The surface this nanobody covers is mostly helical, a mix of hydrophobic, polar and charged side chains on a bacterial DUF3786 domain-containing protein. All structures and binding effects here are computed rather than measured, and they may be mistaken.

Target sequence: MAVTAPVFDRIMNDYLSQVARLEDVARISAALGVRYDEKGYRVGFFNRQFTIGDERIVDQTGKAPNHSTSVILCQYLLLCPDPPVVDRSLVTYKDFKDAAPYVGGFKNTVGRPIAGHFEGNMDKLEQQCLALGGRPWETDVSCQLAFQFRALPRVPVFLLFNDADEDFPAQCTLLFQRDAASYLDMECLAMVGATLAARLQGK

Starting nanobody: QVQLVESGGGLVQPRGSLRLSCAASGFTFKRGLMSWYRQAPGKEREMVSTIYYDGSITNYSDSVKGRFTISRDNAKNTVYLHMNSLKPEDTAVYYCNAWSFLINPWGQGTQVTVSS

Co-folded model of the target and the binder:
């Protein structure tokens, strides 16, 4: 098994170095829906706020986020399309062009854990969605529970859940807007889904 | 599908040299690391060498330091293990591994046999 802790430090130093070299702060801030000040970029991620400075990332309490969140925040700032992309058509994760390498990981860290954890307990799922800042989602899709989340300002996430019945286990599907791929690469988008799943489970 | 395909193994005399290759497909090095592991008969798989996604840092097990060199060719999406001064105890199946946040694929392995 490869030792991964030094790799995370290397990745973070590299990404923060690249973020510090970004020069068109006003364009990036407007395009991504974030703020910039003397402490760095202020980015909302679900119902939490993060400051991405030159040397570190901190939440509102001064604590560093986990590595997945850190990578997501940096990628969001670095990828920033010019001009901004808008395509609000909804797709599943596997519908993205470059998703194939990550579909298995997405299934195992997102849909399956949510379905398994909340099977027979849809009221609890609803409570957790509300606690995370999700809003009930009015949709024509037939399902028992539907919520929307603002994961990142330009990357909303939509959750559909059907509880188990006599014939089928519980099922959970996430939808994304097609333009999500312009703001995050496929691994980072999958990690956004994994973050939602973890947060819903109280992790 | 993500695949790692090793090649370059074979039979070699002591003090000889081999170059192993690991070609990645369906995956490009953006973040994470690539590694070589080996497994001798009756032994557990052990790390041989690692290289970071940008090539900036390489690591080696003590048993191979000074004899093996890991490198990468970004244009070919390929990682190499140059093995020099080979010894009978280097006989093993050599496996390529890649790690990223959501994927950790392994190759099928390539046999290296150093005759005694």
């Amino acid at each position: 098994m490869a030792v991964t802790a030094p790799v995370f430090d290397r990745i973070m130093n590299d990404y923060l170095s690249q973020v510090a070299r970004l020069e068109d702060v006003a364009r990036i801030s407007a395009a991504l829906g974030v703020r910039y000040d003397e402490k760095g970029y202020r980015v909302g991620f679900f119902n939490r706020q993060f400051t991405i400075g030159d040397e570190r990332i901190v939440d509102q309490t001064g604590k560093a986020p986990n590595h997945s969140t850190s990578v997501i925040l940096c990628q969001y700032l670095l990828l920033c399309p010019d001009p901004p992309v808008v395509d609000r058509s909804l797709v599943t994760y596997k519908d993205f062009k470059d998703a194939a390498p990550y579909v298995g990981g997405f299934k195992n860290t997102v849909g399956r854990p949510i379905a398994g954890h909340f099977e027979g307990n849809m009221d609890k799922l609803e409570q957790q969605c509300l606690a995370l800042g999700g809003r009930p989602w009015e949709t024509d899709v037939s399902c028992q529970l539907a919520f929307q989340f603002r994961a990142l300002p330009r990357v909303p996430v939509f959750l559909l859940f059907n509880d188990a019945d006599e014939d089928f286990p519980a099922q959970c599907t996430l939808l994304f807007q097609r333009d999500a791929a312009s703001y995050l690469d496929m691994e980072c988008l999958a990690m956004v889904g994994a973050t939602l799943a973890a947060r819903l489970q109280g992790k | 599908q993500v695949q790692l395909v090793e090649s370059g193994g074979g039979l070699v005399q002591p003090r000889g040299s081999l170059r192993l290759s690991c070609a990645a497909s369906g995956f490009t090095f953006k973040r994470g690391l690539m590694s070589w592991y080996r497994q001798a008969p009756g032994k557990e798989r052990e790390m041989v060498s690692t290289i970071y996604y940008d090539g900036s840092i390489t690591n080696y097990s003590d048993s191979v330091k000074g004899r093996f060199t890991i490198s990468r060719d970004n244009a070919k999406n390929t990682v190499y293990l140059h093995m020099n001064s080979l010894k009978p105890e280097d006989t093993a199946v050599y496996y390529c591994n890649a790690w990223s946040f959501l994927i950790n694929p392994w190759g099928q392995g390539t046999q290296v046999t150093v005759s005694s």

Residues are numbered sequentially along each chain, not by an antibody scheme. Each variant is made from, and compared with, the parent sequence, meaning the best design so far. Swaps are always in the binder.

Q: F27 in CDR1 has no steady target contact, L33 in CDR1 rests on target V7, and Y52 in CDR2 lies against target V7 and R10. What do F27R, L33Y and Y52N do?

A: The variant is predicted to be neutral, so the parent stays. The binder shifts: R27 hydrogen-bonds to the backbone of target A181, Y33 meets target I11, and N52 bonds to target D14. Binder R31 loses target Y15 and V71, so gains and losses may cancel.

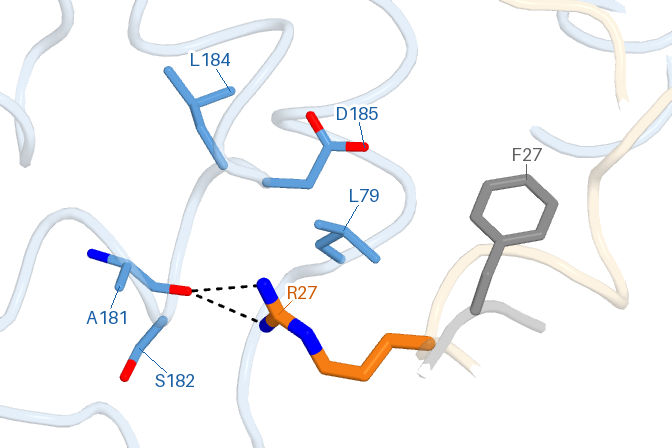
F27R near target A181 and D185, with the old binder laid onto the new pose, the old side chain gray, the new one orange and target residues blue. Here and below, any dashes link polar atoms that lie close in one sampled model; the text follows the consensus of the predictions, so the two can differ.

Q: R31 in CDR1 forms salt bridges with target D185 and E187. In CDR3, N97 has no steady contact, while F101 nestles among target F8, I11, H67, V71, E187 and M191. How do R31T, N97I and F101D fare?

A: They are predicted to destabilize the complex severely, leaving no reliable pose. Removing a positive charge and putting an acid in a largely hydrophobic pocket could both cost, but neither is isolated.

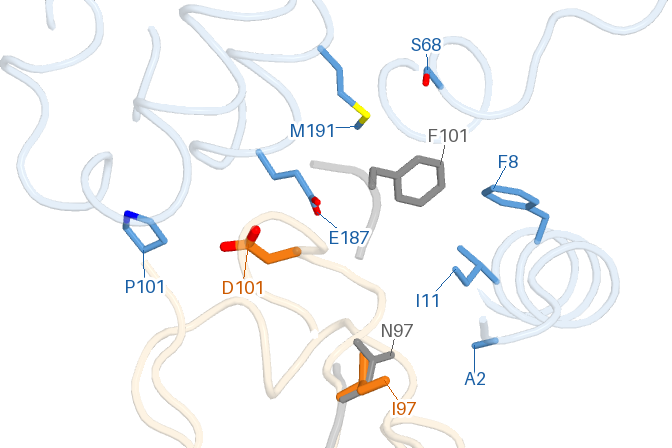
F101D and N97I laid onto the parent's pose, with target F8, E187 and M191.

Q: L33 touches target V7, T50 in CDR2 has no steady partner, and F101 fills its pocket. What about L33V, T50I and F101Y?

A: This combination is expected to help and becomes the parent sequence. V33 keeps target V7, I50 grazes target A2, and Y101 retains most of the pocket contacts. Binder W99 moves from target T4 to V3. These small changes do not reveal which swap matters.

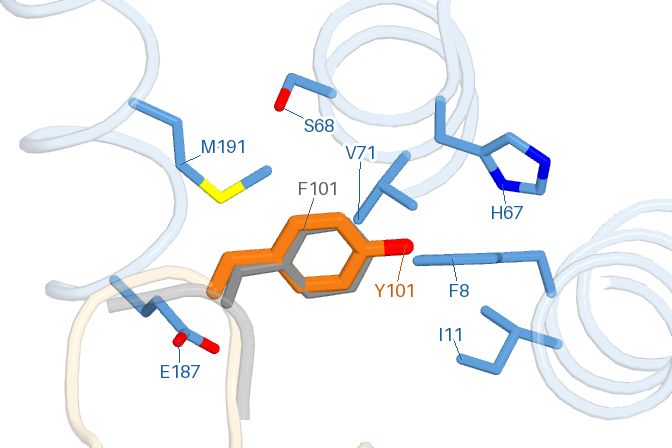
F101Y among target F8, H67, V71 and M191.

Q: Besides its salt bridges, R31 hydrogen-bonds to target Y15 and leans on target V71. What does R31N alone do?

A: It is predicted to diminish binding sharply, and no dependable pose emerges. Asparagine is shorter and uncharged, so this parent probably relies on arginine reaching the acidic pair.

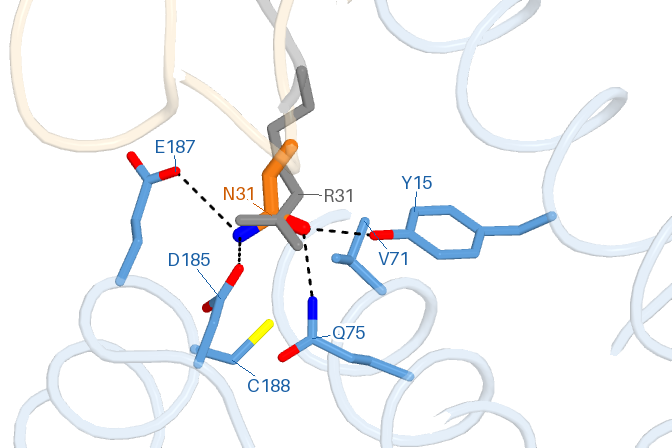
R31N beside target Y15, D185 and E187.

Q: G32 in CDR1 only brushes target I11. What follows from G32P?

A: The swap is predicted to be strongly deleterious, with the binder's placement uncertain. So slight a contact cannot explain this. Proline restricts the backbone and may distort the loop next to R31.

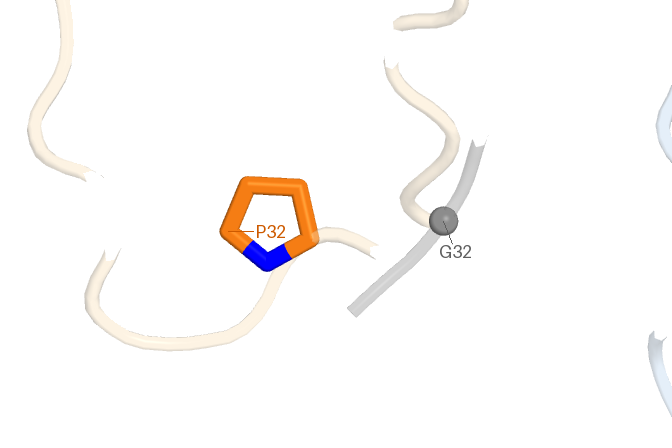
G32P, with no target residue close enough to be drawn.

Q: R31 pairs with the target's acids. In CDR3, S100 hydrogen-bonds to target E187, and L102 sits against target G105, E187, A190 and M191. What happens with R31L, S100H and L102H?

A: Together they are expected to hurt badly, and the model settles on no pose. All three positions contact target E187, so its surroundings may be disrupted, though no single swap can be blamed.

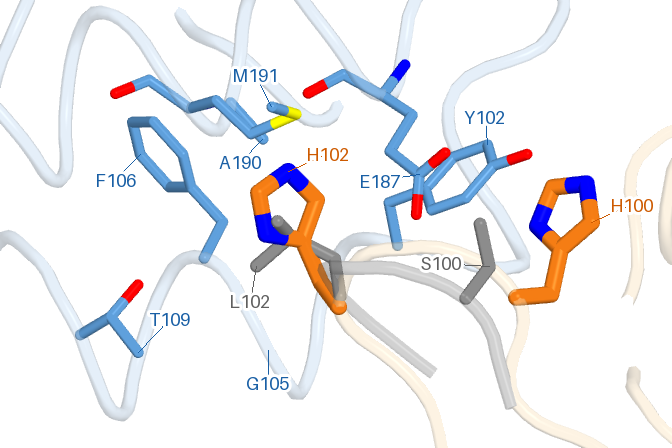
L102H and S100H laid onto the parent's pose, near target E187, A190 and M191.

Q: V33 touches target V7, Y101 occupies the pocket, and I103 in CDR3 lies on target Y102. How do V33L, Y101L and I103W compare?

A: The variant is predicted to destabilize the complex greatly and has no trustworthy pose. Leucine at 33 was present at the start, so the lost ring at 101 or the added bulk at 103 is the likelier cause.

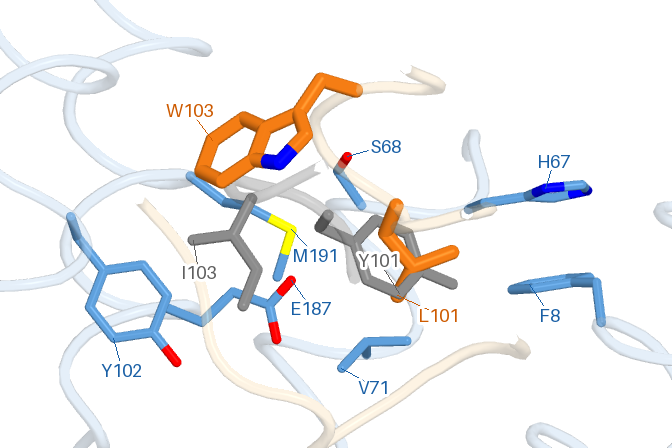
Y101L and I103W with target F8, H67, Y102 and M191.

Q: Binder L102 covers target G105, A190 and M191. What is the effect of L102S?

A: Binding is predicted to diminish steeply, with no convincing pose. The target's small glycine and alanine leave room that leucine fills, and a short, polar serine probably leaves it empty.

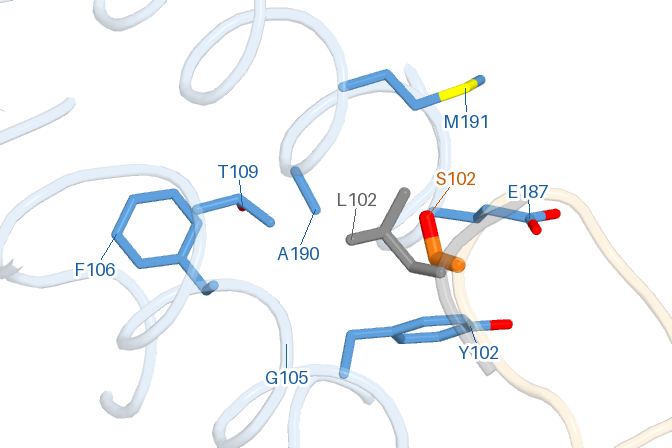
L102S facing target G105, A190 and M191.

Q: The ring of binder Y101 contacts target F8, H67, V71 and M191. What does Y101K bring?

A: This swap is predicted to be highly deleterious, and the pose becomes unreliable. Despite the acids nearby, lysine would presumably bury a charge where a flat ring fits.

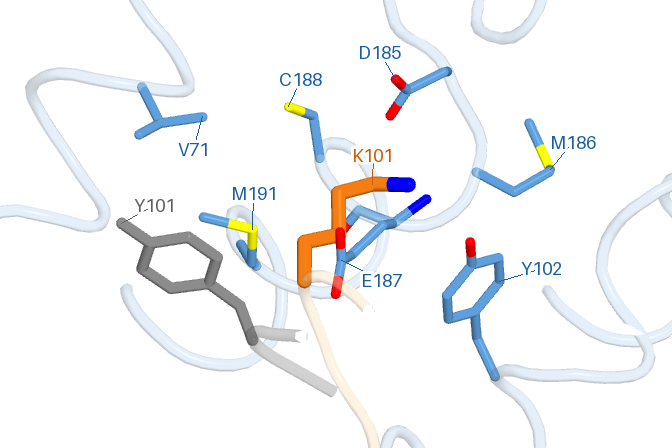
Y101K laid onto the parent's pose, near target V71, E187 and M191.

Q: Y101 also bonds to target E187 through its backbone. What about Y101S?

A: It is expected to hurt a great deal, giving no credible pose. Serine keeps a hydroxyl and the same backbone atoms, which suggests that the ring's hydrophobic bulk is what counts.

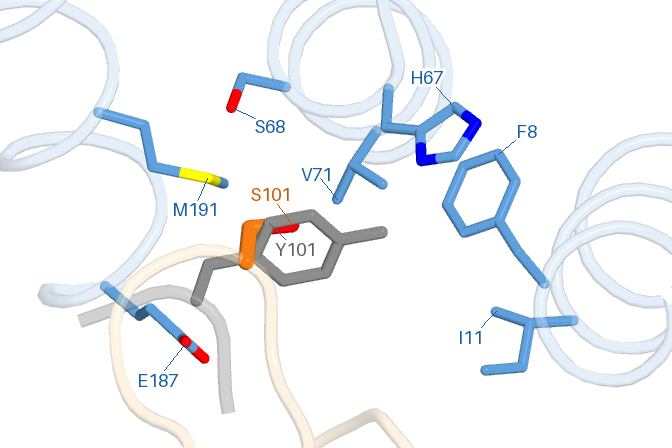
Y101S among target F8, H67, V71 and M191.

Q: F27 now rests on target P101, V33 touches target V7, and N59 in CDR2 has no steady contact. What comes of F27E, V33L and N59Q?

A: The variant is predicted to boost binding and takes over as parent. The pose shifts, with E27 still on target P101 and L33 reaching target V7 and F8. Q59 bonds to the backbone of target V3 and lies against V7, while binder M47 and I50 meet target V3 and T4. Wider coverage of this first helix may explain the gain, though the swaps share the credit.

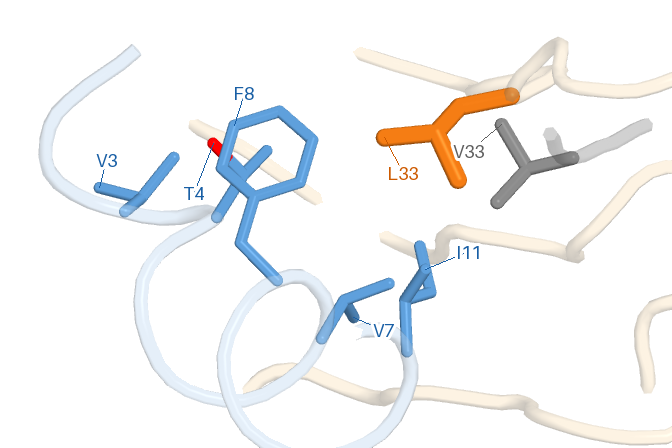
V33L against target V7 and F8.

Q: S56 in CDR2 skims target R10. In CDR3, W99 presses on target F8 and N104 has no steady partner. How do S56R, W99F and N104F fare?

A: A large destabilization of the complex is predicted, with no well-defined pose. R56 might repel target R10, and a smaller ring might cover target F8 poorly, but their effects cannot be separated.

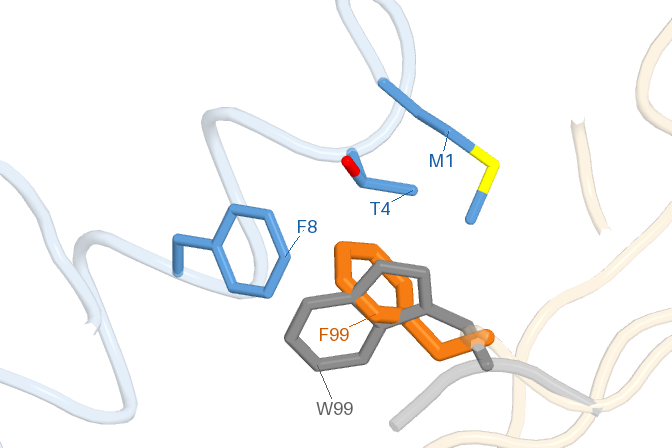
W99F laid onto the parent's pose, near target T4 and F8.

Q: F29 in CDR1 lies against target Y102, Y52 touches target I11, and I103 now has no steady contact. What do F29Y, Y52N and I103E do?

A: They are predicted to be beneficial, and all pass into the parent sequence. Y29 stays on target Y102, N52 and E103 have no steady partners, and binder E27 loses target P101. The contacts do not explain the gain, though polar groups may suit exposed positions.

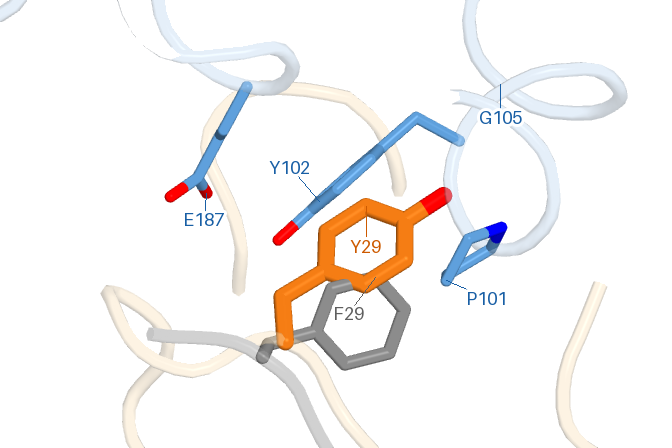
F29Y near target P101 and Y102.

Q: In this parent, R31 hydrogen-bonds to target Y15 and Q75, touches V71 and keeps its salt bridges. What does R31N do here?

A: Again it is predicted to diminish binding drastically, leaving the pose unresolved. The intervening swaps apparently do not make up for losing arginine's charge and reach.

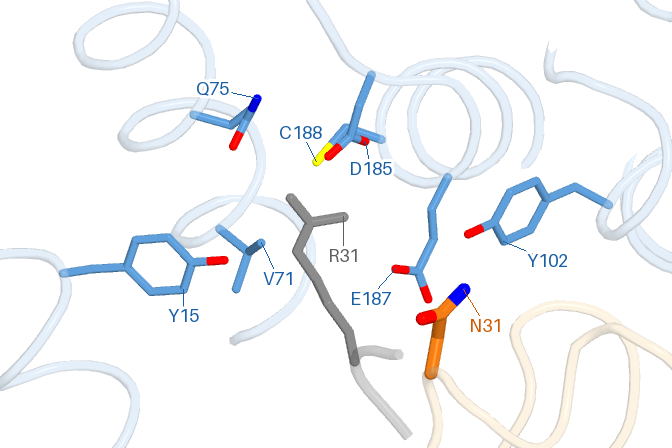
R31N laid onto the parent's pose, near target Y15, Q75, D185 and E187.

Q: E27 has no steady contact, R31 holds the acidic pair, and Y101 touches target H67, S68, V71 and M191. What if E27F, R31N and Y101F come together?

A: The net effect is predicted to be neutral, and the parent is kept. F27 lies on target P101 and Y102, F101 adds target F8, and N31 hydrogen-bonds to target Y15 and E187. Arginine is therefore replaceable in this setting, perhaps because the added aromatic packing compensates.

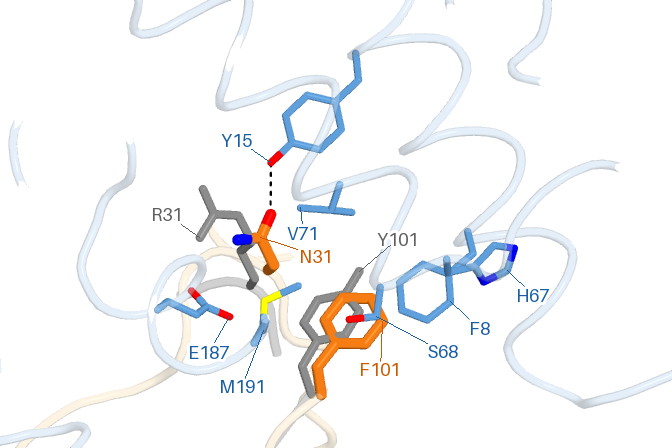
R31N and Y101F with target F8, Y15, H67 and E187.

Q: The parent's E27 still lacks a steady partner. What does E27F do alone?

A: It is predicted to stabilize the complex and is carried forward. F27 settles on target P101 and Y102, whose rings probably suit phenylalanine better than a charged glutamate. This also hints that the earlier gain with F27E came from its companion swaps.

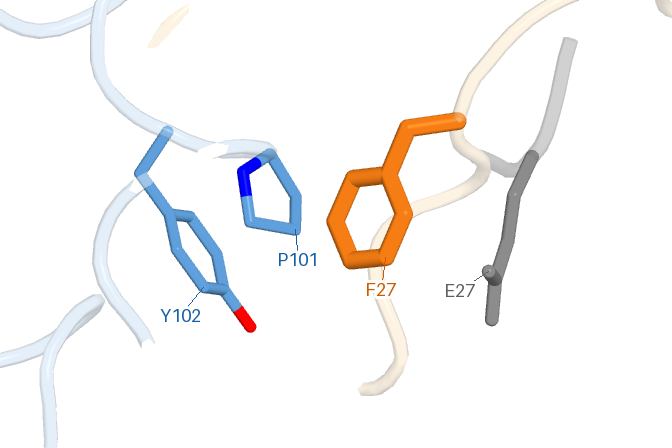
E27F against target P101 and Y102.

That variant is the best overall, with a confidently modelled interface, and is predicted to bind far better than the start. It carries F29Y, T50I, Y52N, N59Q, F101Y and I103E, with F27 and L33 restored.

Final nanobody: QVQLVESGGGLVQPRGSLRLSCAASGFTYKRGLMSWYRQAPGKEREMVSIINYDGSITQYSDSVKGRFTISRDNAKNTVYLHMNSLKPEDTAVYYCNAWSYLENPWGQGTQVTVSS

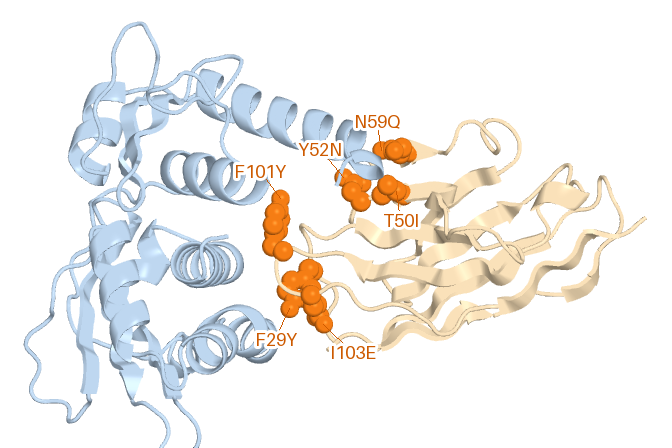
The whole final complex, with the target pale blue, the binder pale orange and side chains that differ from the start as orange spheres.

What does this target want? The predictions favor an aromatic ring, tyrosine or phenylalanine, at binder 101 near target H67 and M191, and leucine at binder 102 over target G105 and A190. They favor arginine at 31 facing target D185 and E187, with asparagine tolerated only alongside other swaps, and phenylalanine at 27 on target P101 and Y102, with Y29 close by. Binder L33, I50, Q59 and W99 cover the target's first helix, although their individual contributions are untested.

The predictions argue against small or charged residues at binder 101, serine at 102, proline at 32, and giving up R31 without compensation elsewhere.